# Design review: an antibody Fv against a DUF507 domain-containing protein

The target is a DUF507 domain-containing protein from unclassified Nitrospirota.

Target sequence: MRVSRGFVRHAAQLLVGSLQKKGMIEPPGDPGAVAGAVEKAMIDDLSVEDRLNAEVREILKAYEAEIERGRLDYHTLFSKTKQKLARERNLVL

Starting Fv, with heavy (HC) and light (LC) chains each numbered sequentially: VH: EVQLVESGGALVQPGRSLRLSCAASGFTFSDYKMHWVRQAPGKGLEWVSGIFPDGSPIGYADSVKGRFTISRDNAKNSLYLQVNSLRAEDTALYYCVKFVLRYSYGSGQLISEAYWGQGTLVTVSS VL: DIVMTQFPLSLPVTPGEPASISCRSSQSSDDPILQIDVDWYLQKPGQSPQLLIYLNSNRASGVPDRFSGSGSGTDFTLKISRVEAEDVGVYYCMQRLYGTTFGQGTRLEIK

Folding the sequences together gives this model.
């Protein structure tokens, strides 16, 4: 996960509080429960990306020799492979 | 705003050396690969060299191997090209280039972007 | 090393007519991960190159929809549905998977 869970928790609390102050969402009976649900959704989304990145790295191990010896661009391969996997799995990252 | 400003081009005799510089601003320079691309008068674009964020060279065009050295100073947001043993065929406008391929979260699309300086002219003539 | 070959090298066009520029790579791969993609640049007279199309078919920001790209394998095409006077310049294809390589350029001129 690219950010800490403490940072995500704080961001979720700030987001929910800001939306309530602006009247964009109605105050819930339990503001902490709404913030907790937003936090969980954010963490789940970030964790999907980390797992996707790790899978792409694993796939690209088969090409390490060509990358090290040749002029094969790792970043281009990584980006394209990541997009392909995300589309195949219907992921919105 | 990404800005790339090249300098160091000059009129020189064959066999001489120059150091080309590119001052970068508007982005986190140390996160990105950087490139030199040249264009001889009236001719096409030729990739010359590239460099990874950590300062290791990606490579060199065959026409310049052994004569040109790419480097960077991340503390100064600067890219360099040392051009030695210059030949008439090295006469060209030298561009500093940032090529970007990034994954756009939300849309799920790859986005390509390119940023070019105005170039610095090297003329090699007797 | 991969070579990108453009044709035609010179393309005189009557305003309002379509134009088509081809780019061919010297190698291909049966591995889906090692397929090349092509970016297209336009260099207008006296200017630095600017990105038109990336990854074969995506228009860069601000590029009119009369520009389109297609291709796969070794053959890639840039099309202009109706050429306008401001389209004059040199068009380059580029690949970035096997190093960075440009085609020789196609000079589009109004006749």
């Amino acid at each position: 996960m690219r950010v800490s869970r403490g940072f995500v928790r704080h961001a979720a609390q700030l987001l929910v509080g800001s939306l309530q102050k602006k009247g964009m969402i109605e105050p819930p009976g339990d503001p902490g429960a709404v913030a907790g649900a937003v936090e969980k959704a954010m963490i789940d989304d970030l964790s999907v990306e980390d797992r996707l990145n790790a899978e792409v790295r694993e796939i690209l191990k088969a090409y390490e020799a060509e990358i090290e010896r040749g002029r094969l661009d790792y970043h281009t391969l990584f980006s394209k492979t990541k997009q392909k996997l995300a589309r195949e799995r219907n992921l919105v990252l | 705003e990404v800005q790339l400003v090249e300098s160091g081009g000059a009129l020189v005799q064959p066999g001489r050396s120059l150091r080309l510089s590119c001052a970068a601003s508007g982005f986190t320079f140390s996160d990105y690969k950087m490139h030199w691309v040249r264009q001889a008068p009236g001719k096409g674009l030729e990739w010359v060299s590239g460099i990874f964020p950590d300062g290791s060279p990606i490579g060199y065009a065959d026409s310049v191997k052994g004569r040109f050295t790419i480097s960077r100073d991340n503390a100064k947001n600067s890219l360099y090209l040392q051009v030695n043993s210059l030949r008439a065929e090295d006469t060209a406008l030298y561009y500093c280039v940032k090529f970007v391929l990034r994954y756009s979260y939300g849309s799920g699309q790859l986005i390509s972007e390119a940023y070019w300086g105005q170039g610095t002219l090297v003329t090699v003539s007797s | 090393d991969i070579v990108m070959t453009q044709f035609p090298l010179s393309l005189p066009v009557t305003p309002g007519e379509p134009a088509s520029i081809s780019c061919r790579s010297s190698q291909s791969s049966d591995d889906p991960i090692l397929q090349i993609d092509v970016d297209w640049y336009l260099q207008k007279p006296g200017q630095s190159p600017q990105l038109l199309i990336y990854l074969n078919s995506n228009r860069a920001s601000g590029v009119p929809d009369r520009f389109s790209g297609s291709g796969s394998g070794t053959d890639f095409t840039l099309k202009i549905s109706r050429v306008e006077a401001e389209d004059v310049g040199v068009y380059y294809c580029m690949q970035r998977l096997y190093g960075t390589t440009f085609g020789q350029g196609t000079r589009l001129e109004i006749k």

All structures and binding outcomes here are computed predictions, with no measured affinities behind them.

## LC Ile33→Met + LC Leu34→Ile

Both CDR-L1 residues pack against target Tyr63, and LC Leu34 also reaches target Leu72. The variant is a drop, predicted to bind worse than the starting design, which remains the reference. It has no reliable pose. The swaps keep the loop hydrophobic, so the likely problem is shape, from either the flexible methionine or the β-branched isoleucine.

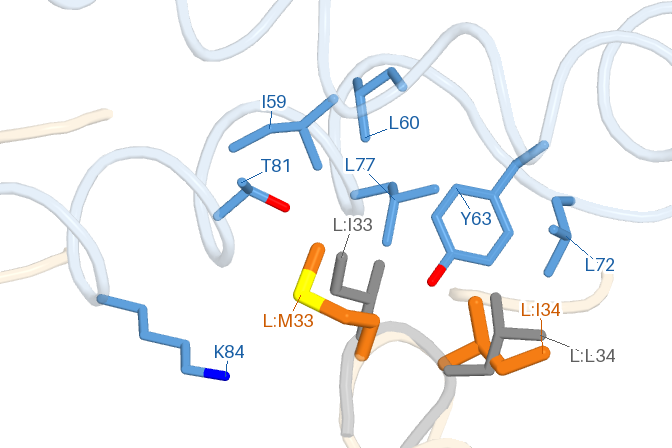
LC Ile33→Met + LC Leu34→Ile near target Tyr63, Leu72 and Leu77, with old side chains gray, new ones orange and target residues blue. Dashes in these pictures mark polar contacts in a single prediction; the text follows the consensus of the predictions, so the two can differ.

## HC Tyr105→Glu + LC Asp31→His

HC Tyr105, in CDR-H3, hydrogen-bonds to target Glu49 and Lys82 and packs against Glu49 and Leu93. LC Asp31, in CDR-L1, hydrogen-bonds to and rests against target Tyr63. The pair is predicted to be unfavorable for binding and is discarded. Its placement on the target is uncertain. The glutamate may repel target Glu49, or histidine may fail to replace the aspartate's hydrogen bond.

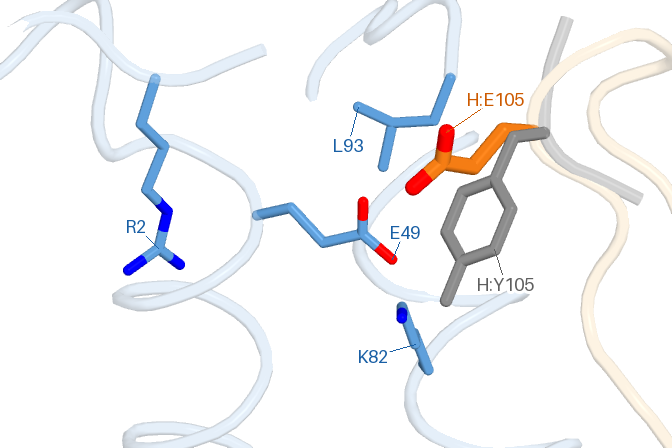
HC Tyr105→Glu beside target Glu49, Lys82 and Leu93.

## HC Lys33→Ser + HC Tyr105→Ser

HC Lys33, in CDR-H1, forms a salt bridge with target Asp73, while HC Tyr105 spans target Glu49, Lys82 and Leu93. With these swaps, the binder appears in the model to bind about as tightly, and the reference stays. Neither serine keeps a steady contact. The original side chains therefore seem to contribute less than their contacts suggest, perhaps because water competes for their polar partners.

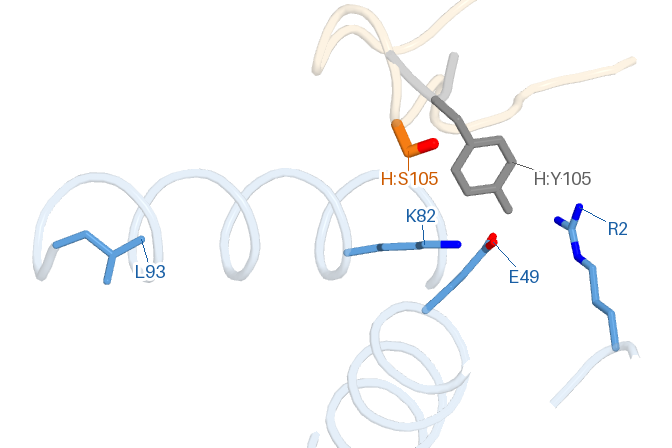
HC Tyr105→Ser beside target Glu49, Lys82 and Leu93.

## LC Leu97→Tyr + LC Tyr98→Val

In CDR-L3, LC Leu97 packs against target Leu72, Thr76 and Leu77 and makes a backbone-to-backbone hydrogen bond with Asp73. LC Tyr98 also lies against target Leu72. The swapped binder is expected to hold the target less firmly and is set aside. No dependable pose emerges. Tyrosine may be too bulky where the target's loop meets its helix, and valine may fall short of target Leu72.

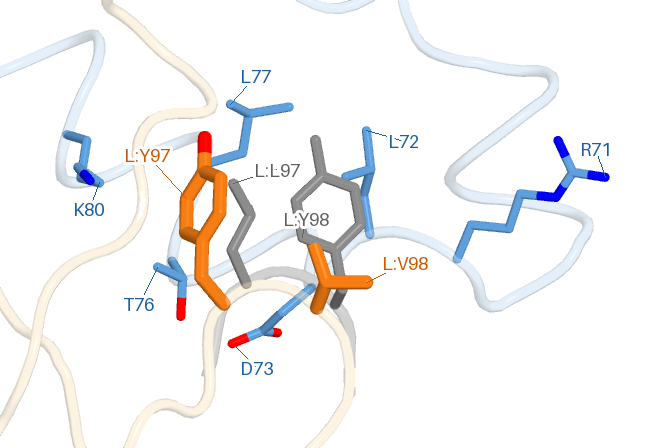
LC Leu97→Tyr + LC Tyr98→Val near target Leu72, Asp73, Thr76 and Leu77.

## HC Tyr103→Asp + LC Ile36→Lys

HC Tyr103, in CDR-H3, packs against target Gln83 and Leu93, and LC Ile36, in CDR-L1, grazes target Lys80. This variant is a drop, with weaker predicted binding. Without a trustworthy pose, the cause is open: aspartate gives up the ring's packing surface, while lysine brings a like charge toward target Lys80.

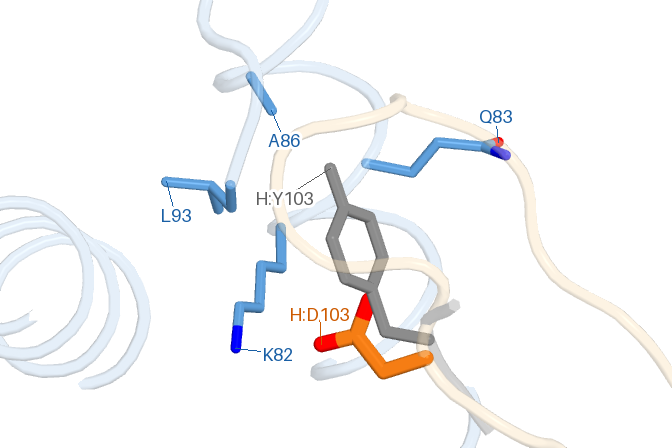
HC Tyr103→Asp, laid onto the reference pose, near target Gln83, Ala86 and Leu93.

## LC Ile33→Leu + LC Arg96→Thr

LC Ile33 packs against target Tyr63, while LC Arg96, in CDR-L3, only brushes target Asp73 and Thr76. Together the swaps are predicted to favor binding, and the variant becomes the reference. The leucine keeps Tyr63 and adds packing against target Thr81 and Lys84, bridging two helices. The threonine hydrogen-bonds to target Thr76. Either may help, through a better-placed branch or a short polar side chain replacing a long, loosely engaged one.

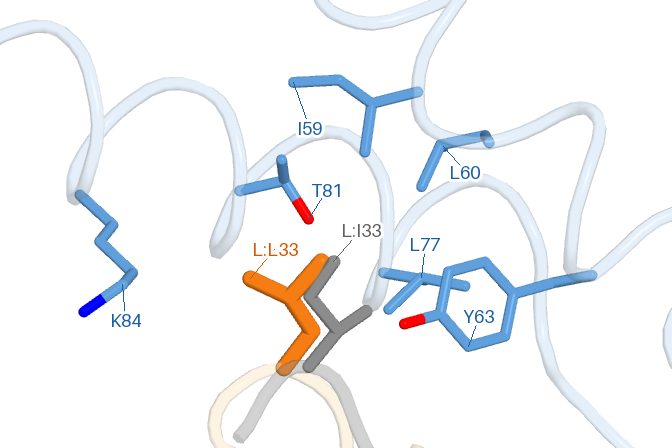
LC Ile33→Leu among target Tyr63, Leu77, Thr81 and Lys84.

## HC Pro57→Tyr

HC Pro57, in CDR-H2, has no lasting contact with the target. With tyrosine there, the binder appears to bind more tightly in the prediction, and this becomes the reference. The new ring only skims target Glu68, too little to explain the gain. Removing proline's backbone constraint may let the loop settle differently.

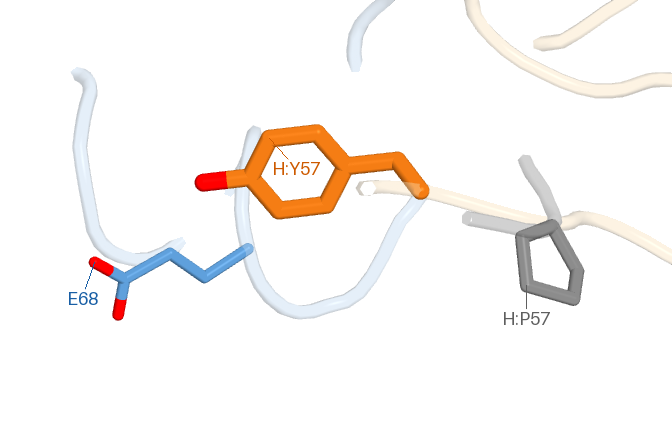
HC Pro57→Tyr near target Glu68, with the old binder laid onto the new pose.

## HC Gln109→Asn + LC Asp31→Met

HC Gln109, in CDR-H3, lightly touches target Gln83, and LC Asp31 hydrogen-bonds to target Tyr63. The modelled binder now holds the target far less firmly, so the reference stands. The asparagine grazes target Gln83 and Arg87. The methionine packs against Tyr63 without the hydrogen bond, and LC Leu33 loses its own contact with that ring. Disruption around Tyr63 is the likelier cause, though the swaps are not separated.

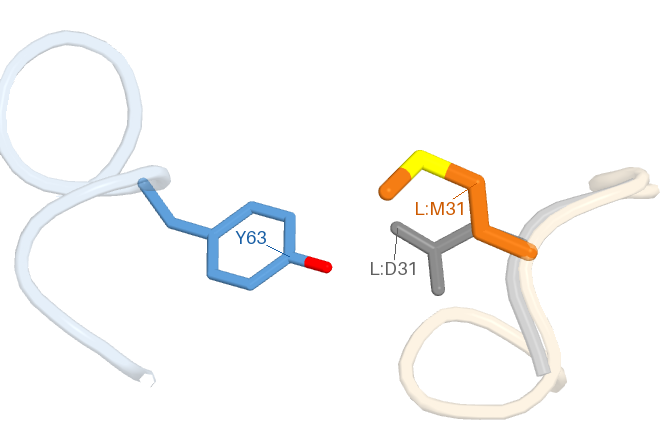
LC Asp31→Met beside target Tyr63.

## HC Gln109→Glu

Here HC Gln109, with its faint contact to target Gln83, changes alone. The prediction is no gain, no loss, and the swap is not kept. Glutamate hydrogen-bonds to target Gln83 and forms a salt bridge with Arg87, but HC Tyr105 loses its hydrogen bond and packing with target Glu49. These changes may cancel, or the new polar contacts may barely repay the cost of shedding water.

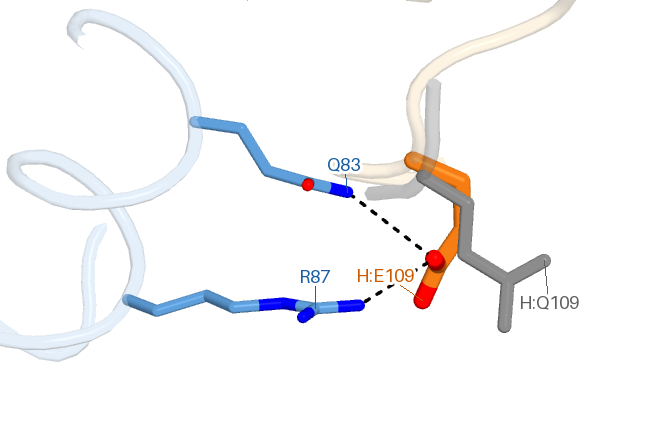
HC Gln109→Glu beside target Gln83 and Arg87.

## HC Leu110→Gln + LC Asp37→Trp

HC Leu110, in CDR-H3, packs against target Ser79, Lys80 and Gln83. LC Asp37, in CDR-L1, forms a salt bridge with the same lysine. The pair is predicted to be strongly unfavorable for binding and is rejected. The model finds no convincing pose. Target Lys80 plausibly needs a nonpolar neighbor along its stem, a countercharge at its tip, or both, and this variant removes both.

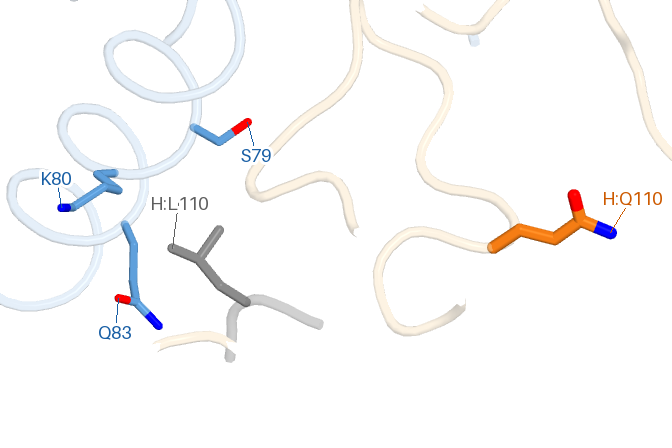
HC Leu110→Gln, laid onto the reference pose, near target Ser79, Lys80 and Gln83.

## HC Tyr105→Val + LC Asp31→Leu

HC Tyr105 contacts target Glu49, Lys82 and Leu93, and LC Asp31 hydrogen-bonds to target Tyr63. With these swaps, predicted binding is much looser, and the reference is unchanged.

The valine retains only packing on target Glu49, and the leucine packs against target Tyr63 and Leu72 without a hydrogen bond. LC Leu33 and LC Leu34 both leave Tyr63, and the former also loses target Thr81. New contacts elsewhere, including a salt bridge from LC Asp30 to target Arg71, do not compensate. Since serine was tolerated at HC 105 in an earlier pair, suspicion falls mainly on losing LC Asp31, which may position CDR-L1.

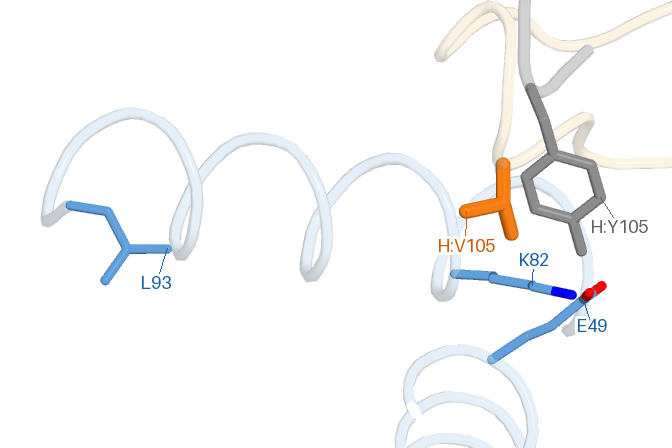
HC Tyr105→Val beside target Glu49, Lys82 and Leu93.

## LC Thr96→Leu

LC Thr96 hydrogen-bonds to target Thr76 through both its backbone and its side chain. With leucine, the binder is expected to hold the target much less firmly, so threonine stays. The backbone bond survives, but the side-chain bond goes, and a new bond from HC Tyr57 to the backbone of target Gly70 does not make up for it. This single swap suggests that the site rewards a small hydroxyl-bearing residue, although leucine's bulk may also hurt.

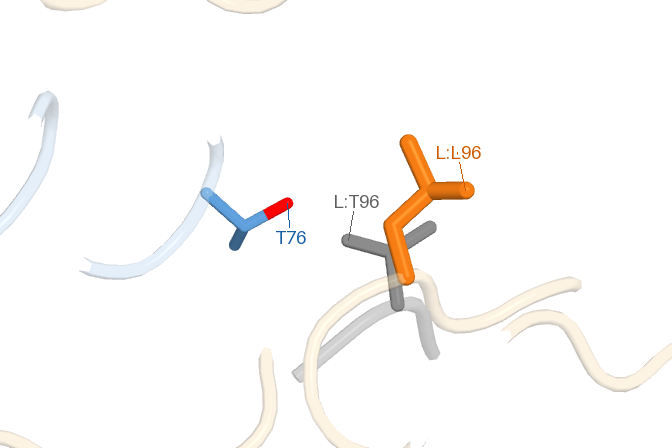
LC Thr96→Leu beside target Thr76.

## LC Leu34→Gly + LC Leu97→Met

LC Leu34 now packs against target Tyr63, Leu72 and Leu77, sharing the last two with LC Leu97, which also contacts target Thr76 and Asp73. The variant is a drop, predicted to bind far worse. It cannot be placed with confidence. Glycine removes a side chain and loosens the loop, while methionine reshapes the neighboring packing, so the shared hydrophobic cluster probably suffers.

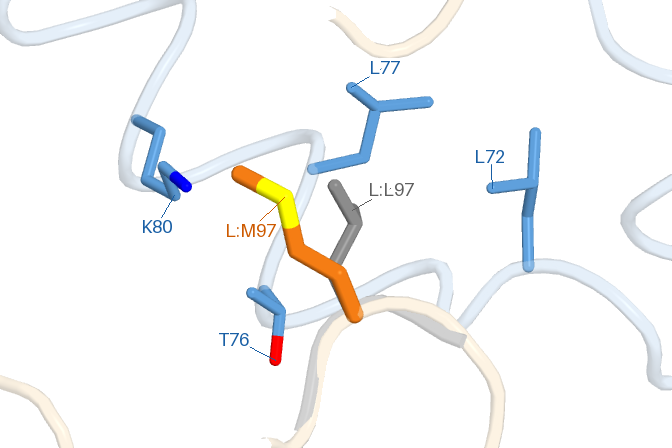
LC Leu97→Met, laid onto the reference pose, near target Leu72, Thr76, Leu77 and Lys80.

## HC Phe52→Glu + HC Tyr103→Phe

HC Phe52, in CDR-H2, packs against target Tyr74, and HC Tyr103 against target Gln83 and Leu93. The pair is favorable for predicted binding and becomes the reference.

The glutamate still packs against Tyr74, despite sitting near the like charge of target Asp73. The phenylalanine lies on target Gln83 and Ala86, where a ring without a hydroxyl may fit better. HC Tyr57 gains packing on target Ile67 and Tyr74, and HC Tyr105 gains target Leu52 while losing its hydrogen bond to Glu49. LC Leu34 loses target Leu77. The added HC packing may account for the gain, but neither swap can be credited alone.

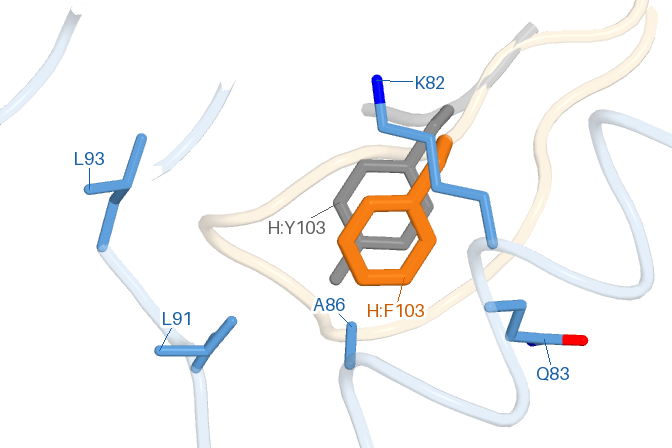
HC Tyr103→Phe near target Gln83, Ala86 and Leu93.

## HC Lys33→Phe + HC Leu110→His

HC Lys33 pairs with target Asp73, and HC Leu110 covers target Ser79, Lys80 and Gln83. With these swaps, the binder appears to bind much less tightly in the model, and they are dropped.

The pose shifts. The phenylalanine packs against target His75, and the histidine hydrogen-bonds to and packs against target Gln83 but leaves Ser79 and Lys80. HC Glu52 loses target Tyr74 and HC Tyr57 loses target Ile67, while LC Leu34 regains target Leu77. Losing the leucine's coverage is a plausible cause. So is added bulk at HC 33, or removing a positive charge that may now offset HC Glu52.

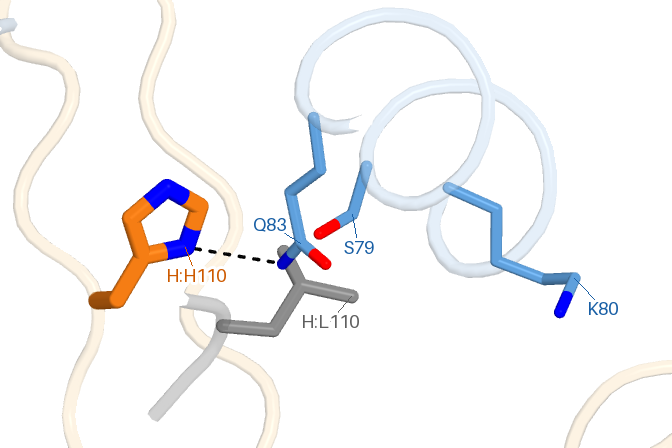
HC Leu110→His beside target Ser79, Lys80 and Gln83.

## The best design and what the target favors

The best design carries HC Phe52→Glu + HC Pro57→Tyr + HC Tyr103→Phe + LC Ile33→Leu + LC Arg96→Thr. It is predicted to bind far better than the start, with moderate confidence in the modelled interface.

Final sequence: VH: EVQLVESGGALVQPGRSLRLSCAASGFTFSDYKMHWVRQAPGKGLEWVSGIEPDGSYIGYADSVKGRFTISRDNAKNSLYLQVNSLRAEDTALYYCVKFVLRFSYGSGQLISEAYWGQGTLVTVSS VL: DIVMTQFPLSLPVTPGEPASISCRSSQSSDDPLLQIDVDWYLQKPGQSPQLLIYLNSNRASGVPDRFSGSGSGTDFTLKISRVEAEDVGVYYCMQTLYGTTFGQGTRLEIK

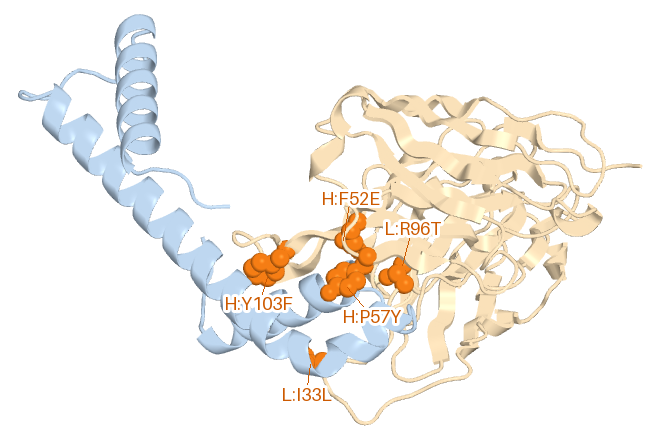
The whole final complex, with the target pale blue, the binder pale orange and side chains that differ from the start as orange spheres.

The predictions favor leucines at LC 33, 34 and 97, covering the patch around target Tyr63, Leu72, Leu77 and Thr81. They also favor specific polar partners beside it: LC Asp31 for target Tyr63, LC Thr96 for target Thr76 and LC Asp37 for target Lys80. On the heavy chain, they favor HC Leu110 along target Ser79, Lys80 and Gln83, HC Phe103 over target Gln83 and Ala86, and HC Tyr57 against target Ile67 and Tyr74. Only the preferences at HC 57 and LC 96 rest on single swaps; the rest are inferred from pairs.

HC 105 and 109 look more permissive, as does HC 33 toward serine in the starting design, and an extra salt bridge to target Arg87 brings no predicted gain. The models argue against trading the light chain's polar anchors for hydrophobic bulk, putting polar residues at HC 110, or reshaping the leucine cluster, even with similarly nonpolar side chains.